Student: The target is a histidine-containing phosphotransfer protein from Triticinae: MFLHEADMMLNDITSLMNLPVVDFEMVGELVHQLKACSSSVGARKVNLACVHFQQFYEGKSKERCLMALNVLRNEFYDVRDRLQTIMQVASYVPMLAFD

The starting antibody Fv is: VH: QVQLTESGPGLVAPSQSLSITCTVSGFSVSSYAVHWVRQPPGKGLEWLVVIFSRGKTDYNSALKSRLSISKDNSKSQVFLKMNSLQTDDTAMYYCARGLSMQYWGQGTTLTVSS VL: DIELTQSPATLSVTPGDSVSLSCRASQSVYDALHWYQQKSHESPRLLIKYANQLLSGIPSRFSGSGSGTDFTLSINSVETEDFGMYFCQQNGNRPWTFGGGTKLEIK

A model of the two together, with the target as the first chain:
């Protein structure tokens, strides 16, 4: 749920940042949504990256927002990789319990 | 579960004002944008207005002089007001959540007739 | 305001056919073009955002393409549940606008 929705939001932010004239209100809206979602599931590093991103889009700096987007994306992928590993282990453990 | 529900007066006389409410659950209106969109009978969709999570608004340019949007975060409600109603304002009125309008209410019908 | 012109207005097909629906913008909306389905007496349903990003839960027979002013929604092997109205919508320039729609109906 979170992983899929957050991935979609990051793709949307990327699309908005690639427009010739960046609409920082729309970018801020999506970052604010992602921040809210990350708080509700305890993805602390993603949440912190959203908080830092907010400082840059309020200043309307495309360059700094692109740098912040890279940080946010990396934090999300790290969370995704850890959660996918956990889900793989959990799936394997039930199979072993059948023995 | 994300849910949006529109409610309004149903029937209104010309020249009067519309007030309709979008009541939401499963999310905070302080965290997500909400739009109003209308659809006249048998016709297409017309975007009316958005209120962003942080309170900024944008309006359909042709209707801006007659529209206003507001919200009450504590009541989980978004309000649409439209002044100077005419018969061609007869439509289904929807609220929708998210910048991409992924979640929609069922709509509420407004008929403008004497 | 950016005008979105959808064509054809009506498309009559038999289940199993593959179809393409067109949306043309009066000026570039880059990739900020989105597609909705609306069945009779239902609310619109978002299918595709940013030209080609399929939403979760939407069948893979739906796809989108295009950028700038010319966009296409494709349905590979139409199913009976696919009949209804299809709208494009842009949020690349304010105000946000919808196209007039294409009706997909059974032949």
């Amino acid at each position: 749920m979170f992983l899929h929705e957050a991935d979609m939001m990051l793709n949307d932010i990327t699309s908005l940042m690639n427009l010739p004239v960046v609409d920082f209100e729309m970018v801020g809206e999506l970052v604010h949504q992602l921040k809210a979602c990350s708080s509700s599931v305890g993805a602390r590093k993603v949440n912190l990256a959203c908080v830092h991103f907010q400082q840059f889009y309020e200043g309307k700096s495309k360059e700094r927002c692109l740098m912040a987007l890279n940080v946010l994306r990396n934090e999300f992928y790290d969370v995704r990789d850890r959660l996918q590993t956990i889900m793989q282990v959990a799936s394997y453990v039930p199979m072993l319990a059948f023995d | 579960q994300v849910q949006l529900t529109e409610s309004g007066p149903g029937l209104v006389a010309p020249s009067q004002s519309l007030s309709i409410t979008c009541t939401v659950s499963g999310f905070s209106v302080s965290s997500y944008a909400v739009h109003w969109v209308r659809q006249p009978p048998g016709k297409g969709l017309e975007w009316l207005v958005v209120i962003f999570s942080r309170g900024k608004t944008d309006y359909n340019s042709a209707l801006k002089s007659r529209l206003s949007i507001s919200k009450d975060n504590s009541k989980s409600q978004v309000f649409l007001k439209m002044n100077s109603l005419q018969t061609d304002d007869t439509a289904m009125y929807y609220c929708a959540r998210g910048l991409s309008m992924q979640y929609w209410g069922q709509g509420t019908t407004l008929t403008v007739s004497s | 305001d950016i005008e979105l012109t959808q064509s054809p207005a009506t498309l009559s097909v038999t289940p199993g056919d593959s179809v393409s629906l067109s949306c043309r913008a009066s000026q570039s909306v880059y990739d900020a073009l989105h597609w909705y389905q609306q069945k009779s007496h239902e609310s619109p349903r978002l299918l595709i955002k940013y030209a080609n990003q399929l939403l979760s839960g939407i069948p893979s027979r739906f796809s989108g393409s295009g950028s700038g002013t010319d966009f296409t929604l494709s349905i590979n092997s139409v199913e009976t549940e696919d009949f209804g109205m299809y709208f494009c919508q842009q949020n690349g320039n304010r105000p946000w606008t919808f196209g007039g729609g294409t009706k997909l109906e059974i032949k």

Where do they meet?

Tutor: On a mostly helical surface. With each chain numbered sequentially, VH covers target E25, E29, H32 and Q33, while VL lies against target D12, S15, L16 and the loop around P20. Both touch target M26. All structures and outcomes here are computed predictions, untested by experiment.

Student: What does S to T at position 31 of VH do?

Tutor: It comes out ahead in the prediction and becomes the parent, the design that further changes build on. Serine only grazes the target, whereas threonine rests against target Q33, probably helped by its extra methyl group.

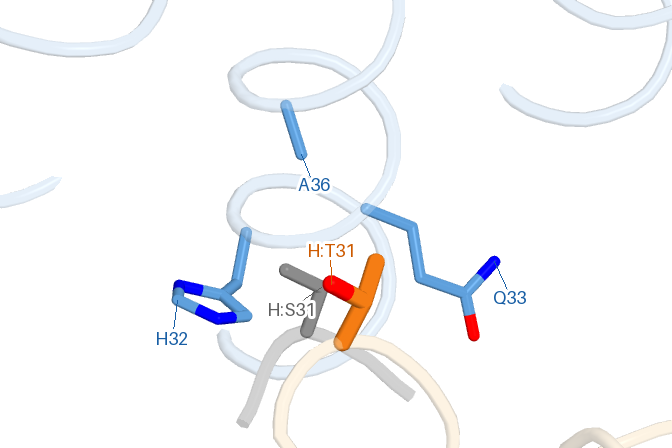
S to T at VH position 31 near target H32, Q33 and A36, with the old side chain gray, the new orange and the target blue. Here and below, any dashes link polar atoms that lie close in one sampled model; only those that persist from model to model count as bonds in the text.

Student: And in VL, D to G at position 31 with Y to F at position 50?

Tutor: The modelled interface improves, and both are kept. VL F50 retains tyrosine's packing against target D12, S15 and L16, while VL G31 merely brushes target L19. Shedding a hydroxyl or a charge near these leucines may help, but neither change is isolated.

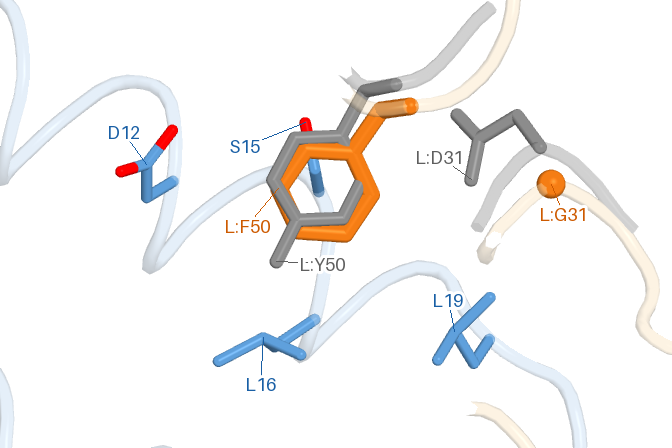
D to G at VL position 31 and Y to F at position 50, beside target D12, S15, L16 and L19.

Student: What about S to Y at VH position 30, with F to K at VL position 50?

Tutor: The pair is predicted to be harmful, so the parent stays. VH Y30 gains a backbone hydrogen bond with target H32. VL K50 forms a salt bridge with target D12 and a hydrogen bond with S15, but loses the packing on L16. Polar contacts may be poor compensation for the ring.

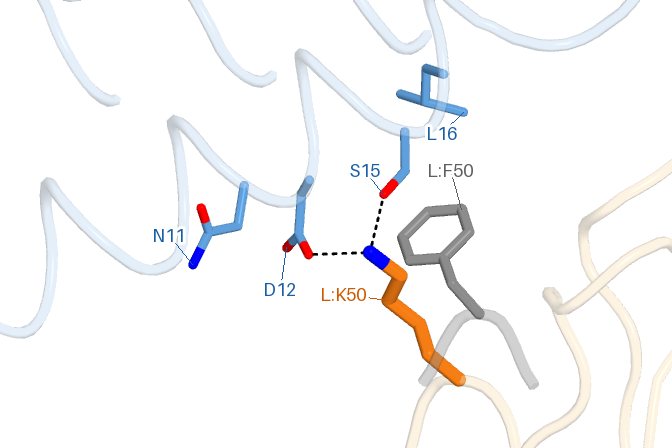
F to K at VL position 50, with target D12, S15 and L16.

Student: Q to Y at VH position 102, with Y to W at VL position 30?

Tutor: The prediction is about level, and neither is kept. VL W30 extends the packing from target P20 to V21, while VH Y102 finds no stable partner. Polar contacts appear elsewhere with target E5 and D12, without evident benefit.

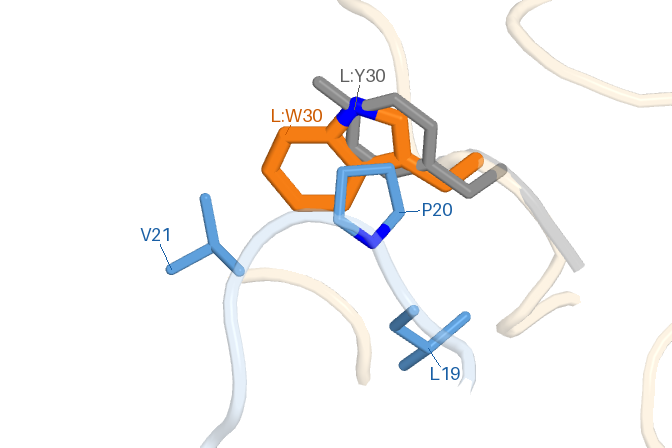
Y to W at VL position 30, by target L19, P20 and V21.

Student: How does R to P at VH position 54 fare with G to E at VL position 31?

Tutor: The modelled interface deteriorates, and both are dropped. VH R54 lies against target H32 and hydrogen-bonds to Y57; proline does neither and may also constrain the loop. VL E31, like glycine, hardly reaches target L19, though it could share the blame.

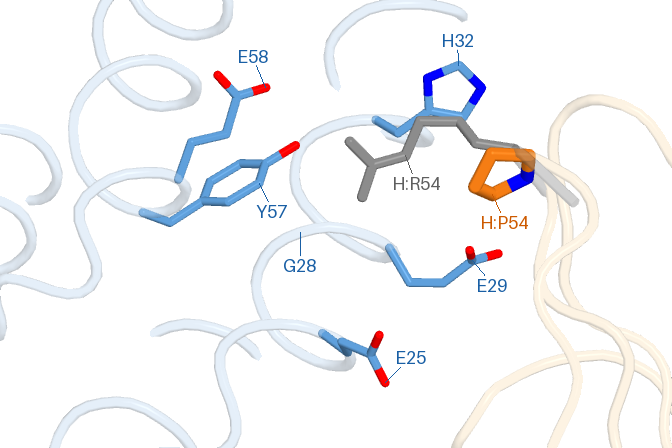
R to P at VH position 54, near target E29, H32 and Y57.

Student: In VH, Y to R at position 32 and F to P at position 52?

Tutor: They come out behind in the prediction and are discarded. VH R32 keeps contact with target Q33 and adds a salt bridge to E5. But VH P52 gives up the ring's packing against target E25 and E29, which, along with proline's backbone restrictions, may outweigh that gain.

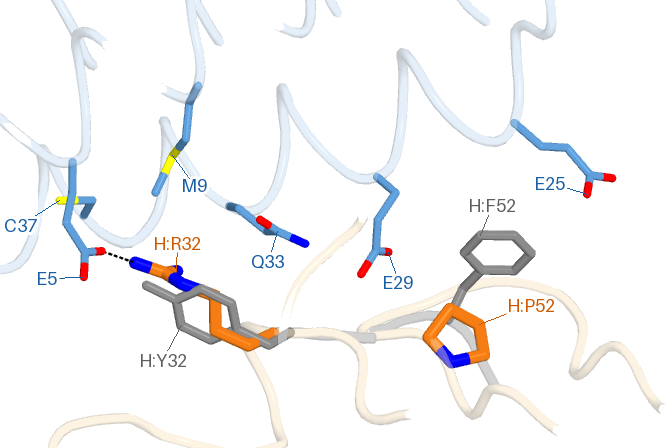
Y to R at VH position 32 and F to P at position 52, with target E5, E25, E29 and Q33.

Student: Also in VH, Y to F at position 32 with S to E at position 53?

Tutor: This is predicted to be very harmful, so the parent stands. VH F32 adds packing against target M9. However, VH E53 replaces serine's hydrogen bonds to target E29 and H32 with a negative charge beside E29, and VH A33 loses its hold on that glutamate. Repulsion and crowding are plausible causes.

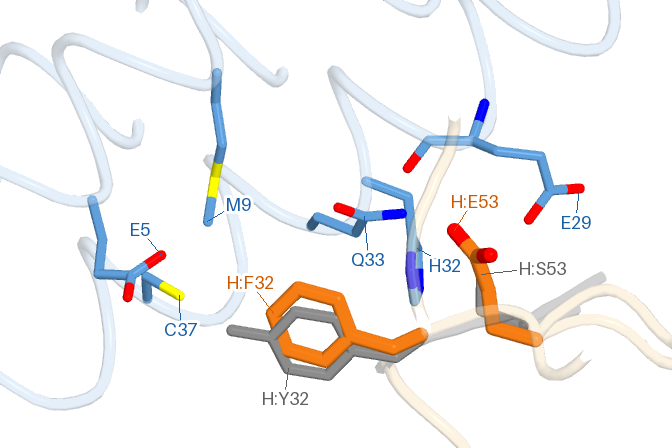
Y to F at VH position 32 and S to E at position 53, among target M9, E29, H32 and Q33.

Student: What of Q to Y at VH position 102 alone?

Tutor: It is predicted to be harmless, but is not adopted. Glutamine skims target M8, and tyrosine makes no lasting contact.

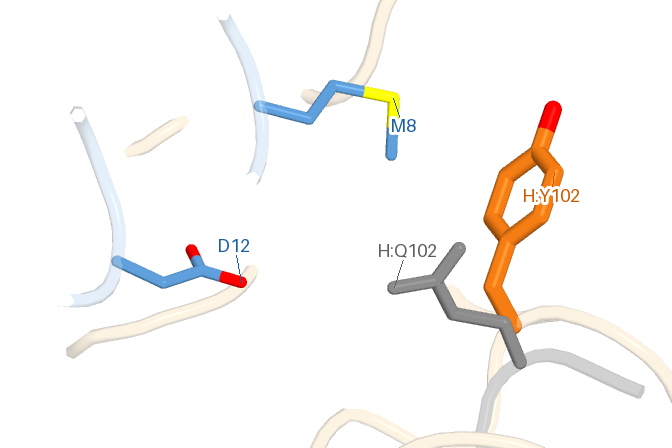
Q to Y at VH position 102, with target M8 and D12.

Student: S to Y at VH position 53, with F to L at VL position 50?

Tutor: That comes out far behind in the prediction and is set aside. VH Y53 reaches target G28 and Y57, but its neighbours lose packing on target E29 and H32, suggesting that its bulk displaces them. Meanwhile, VL L50 keeps target D12 but lets go of S15 and L16.

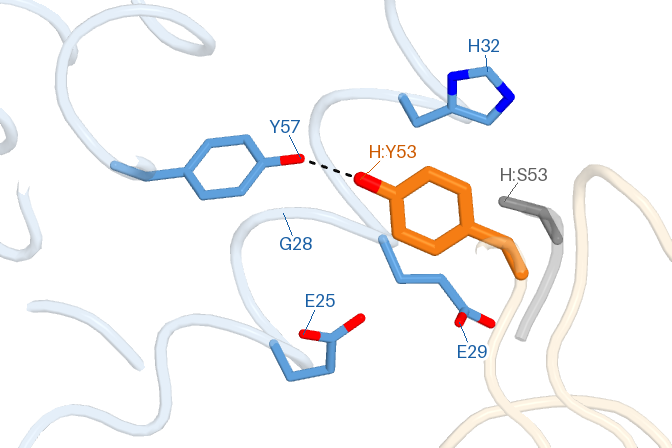
S to Y at VH position 53, near target G28, E29, H32 and Y57.

Student: In VH, S to L at position 100 with Q to Y at position 102?

Tutor: Together they are predicted to be helpful, giving a new parent. Both positions previously had only glancing contacts. Now VH L100 packs against target D12, while VH Y102 lies on target M8 and hydrogen-bonds to D12. VH R97 and Y103 also engage target E5. Since tyrosine alone makes no difference, leucine may help position it, though leucine is not tried alone.

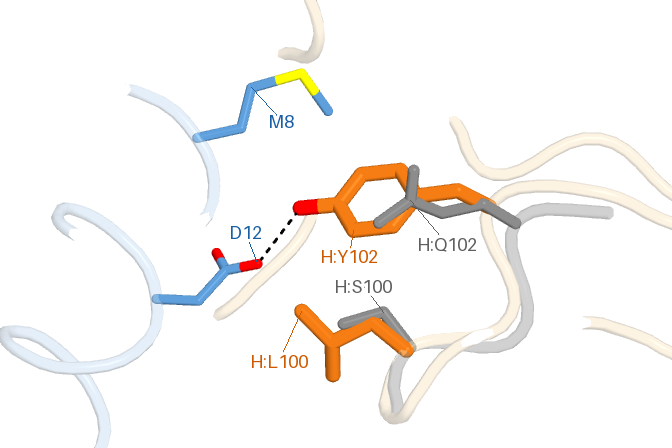
S to L at VH position 100 and Q to Y at position 102, beside target M8 and D12.

Student: F to V at VH position 52?

Tutor: The modelled interface holds steady, and the parent remains. Valine keeps the packing on target E29 but loses E25. A ring seems dispensable here, so its loss alone probably does not explain the earlier round with proline at this position.

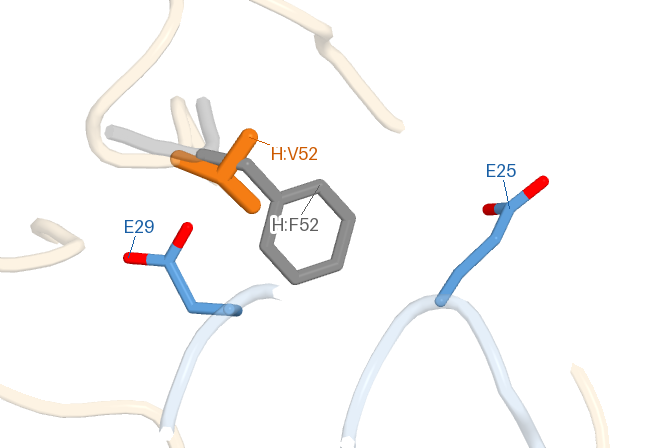
F to V at VH position 52, with target E25 and E29.

Student: In VH, F to L at position 52 with Y to H at position 103?

Tutor: They come out about even in the prediction and are not retained. Leucine covers target E25 and E29 as phenylalanine does. VH H103 loses the hydrogen bond to target E5, apparently at little cost.

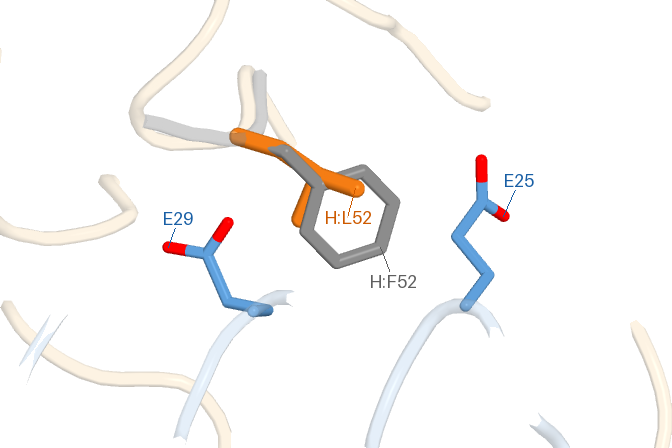
F to L at VH position 52, beside target E25 and E29.

Student: And VH S to A at position 53, with D to N at position 58?

Tutor: The predicted effect is neutral, leaving the parent in place. Alanine keeps the backbone hydrogen bond to target E29 but loses serine's side-chain bonds. VH N58 removes a negative charge near target E25. These effects might cancel, or smallness may matter more than the hydroxyl at VH position 53.

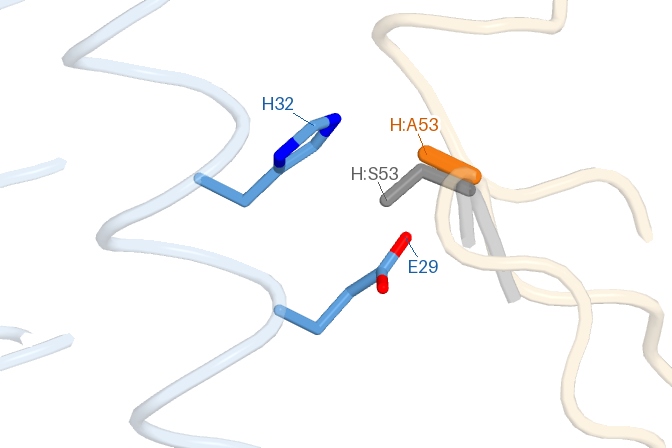
S to A at VH position 53, with target E29 and H32.

Student: In VH, T to S at position 31 with A to L at position 33?

Tutor: Neither ahead nor behind in the prediction, so neither is carried forward. Serine loosens the contact with target Q33 and A36, while leucine preserves alanine's contacts with target E29. VH Y32 gains packing on target M9, possibly offsetting the loss of threonine.

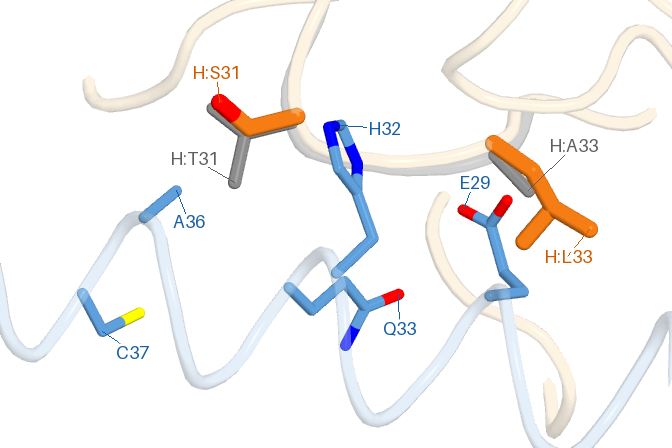
T to S at VH position 31 and A to L at position 33, near target E29, Q33 and A36.

Student: Y to L at VH position 103, with N to M at VL position 91?

Tutor: They are predicted to be harmless, with no gain over the parent, which stays. VL M91 sits against target M26 as asparagine does. VH L103 loses the hydrogen bond to target E5, while VH Y32 gains one.

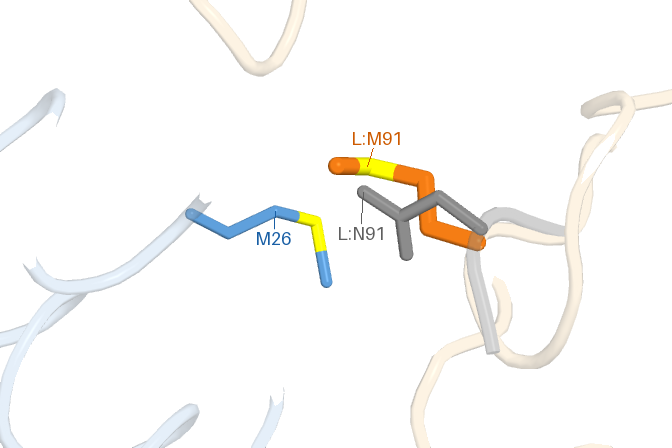
N to M at VL position 91, beside target M26.

Student: Which design is best overall?

Tutor: The one carrying VH T31, L100 and Y102 with VL G31 and F50. It comes out far ahead of the start in the prediction, with a confidently modelled interface.

Its sequence is: VH: QVQLTESGPGLVAPSQSLSITCTVSGFSVSTYAVHWVRQPPGKGLEWLVVIFSRGKTDYNSALKSRLSISKDNSKSQVFLKMNSLQTDDTAMYYCARGLLMYYWGQGTTLTVSS VL: DIELTQSPATLSVTPGDSVSLSCRASQSVYGALHWYQQKSHESPRLLIKFANQLLSGIPSRFSGSGSGTDFTLSINSVETEDFGMYFCQQNGNRPWTFGGGTKLEIK

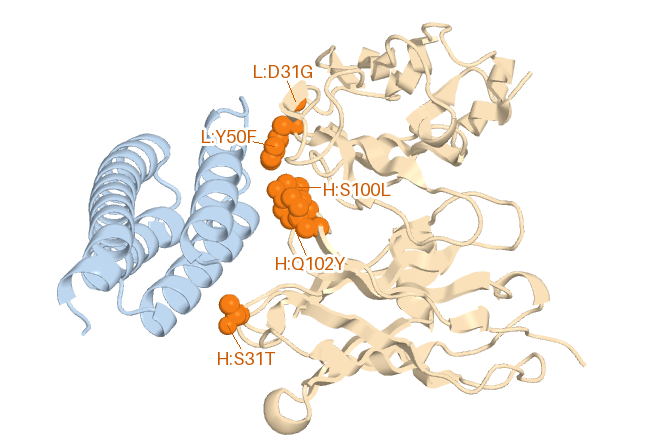
The final complex, with the target pale blue, the binder pale orange and side chains differing from the start as orange spheres.

Student: What does this target want from a binder?

Tutor: The predictions favor added packing that leaves existing contacts intact: VH T31 against target Q33, VH L100 and Y102 together over target M8 and D12, and VL F50 across target D12, S15 and L16, accompanied by VL G31.

Around target E25, E29 and H32, they favor a hydrophobic F, L or V at VH position 52, a small residue at 53 and the long arginine at 54. VH L99 and VL W96 cover target M26, while VH K56 and R97 and VL K49 and R94 pair with target acids, though no round varies these.

The changes to avoid, each seen only alongside another, are proline at VH position 52 or 54, an acidic or bulky residue at VH position 53, and loss of the aromatic ring at VL position 50.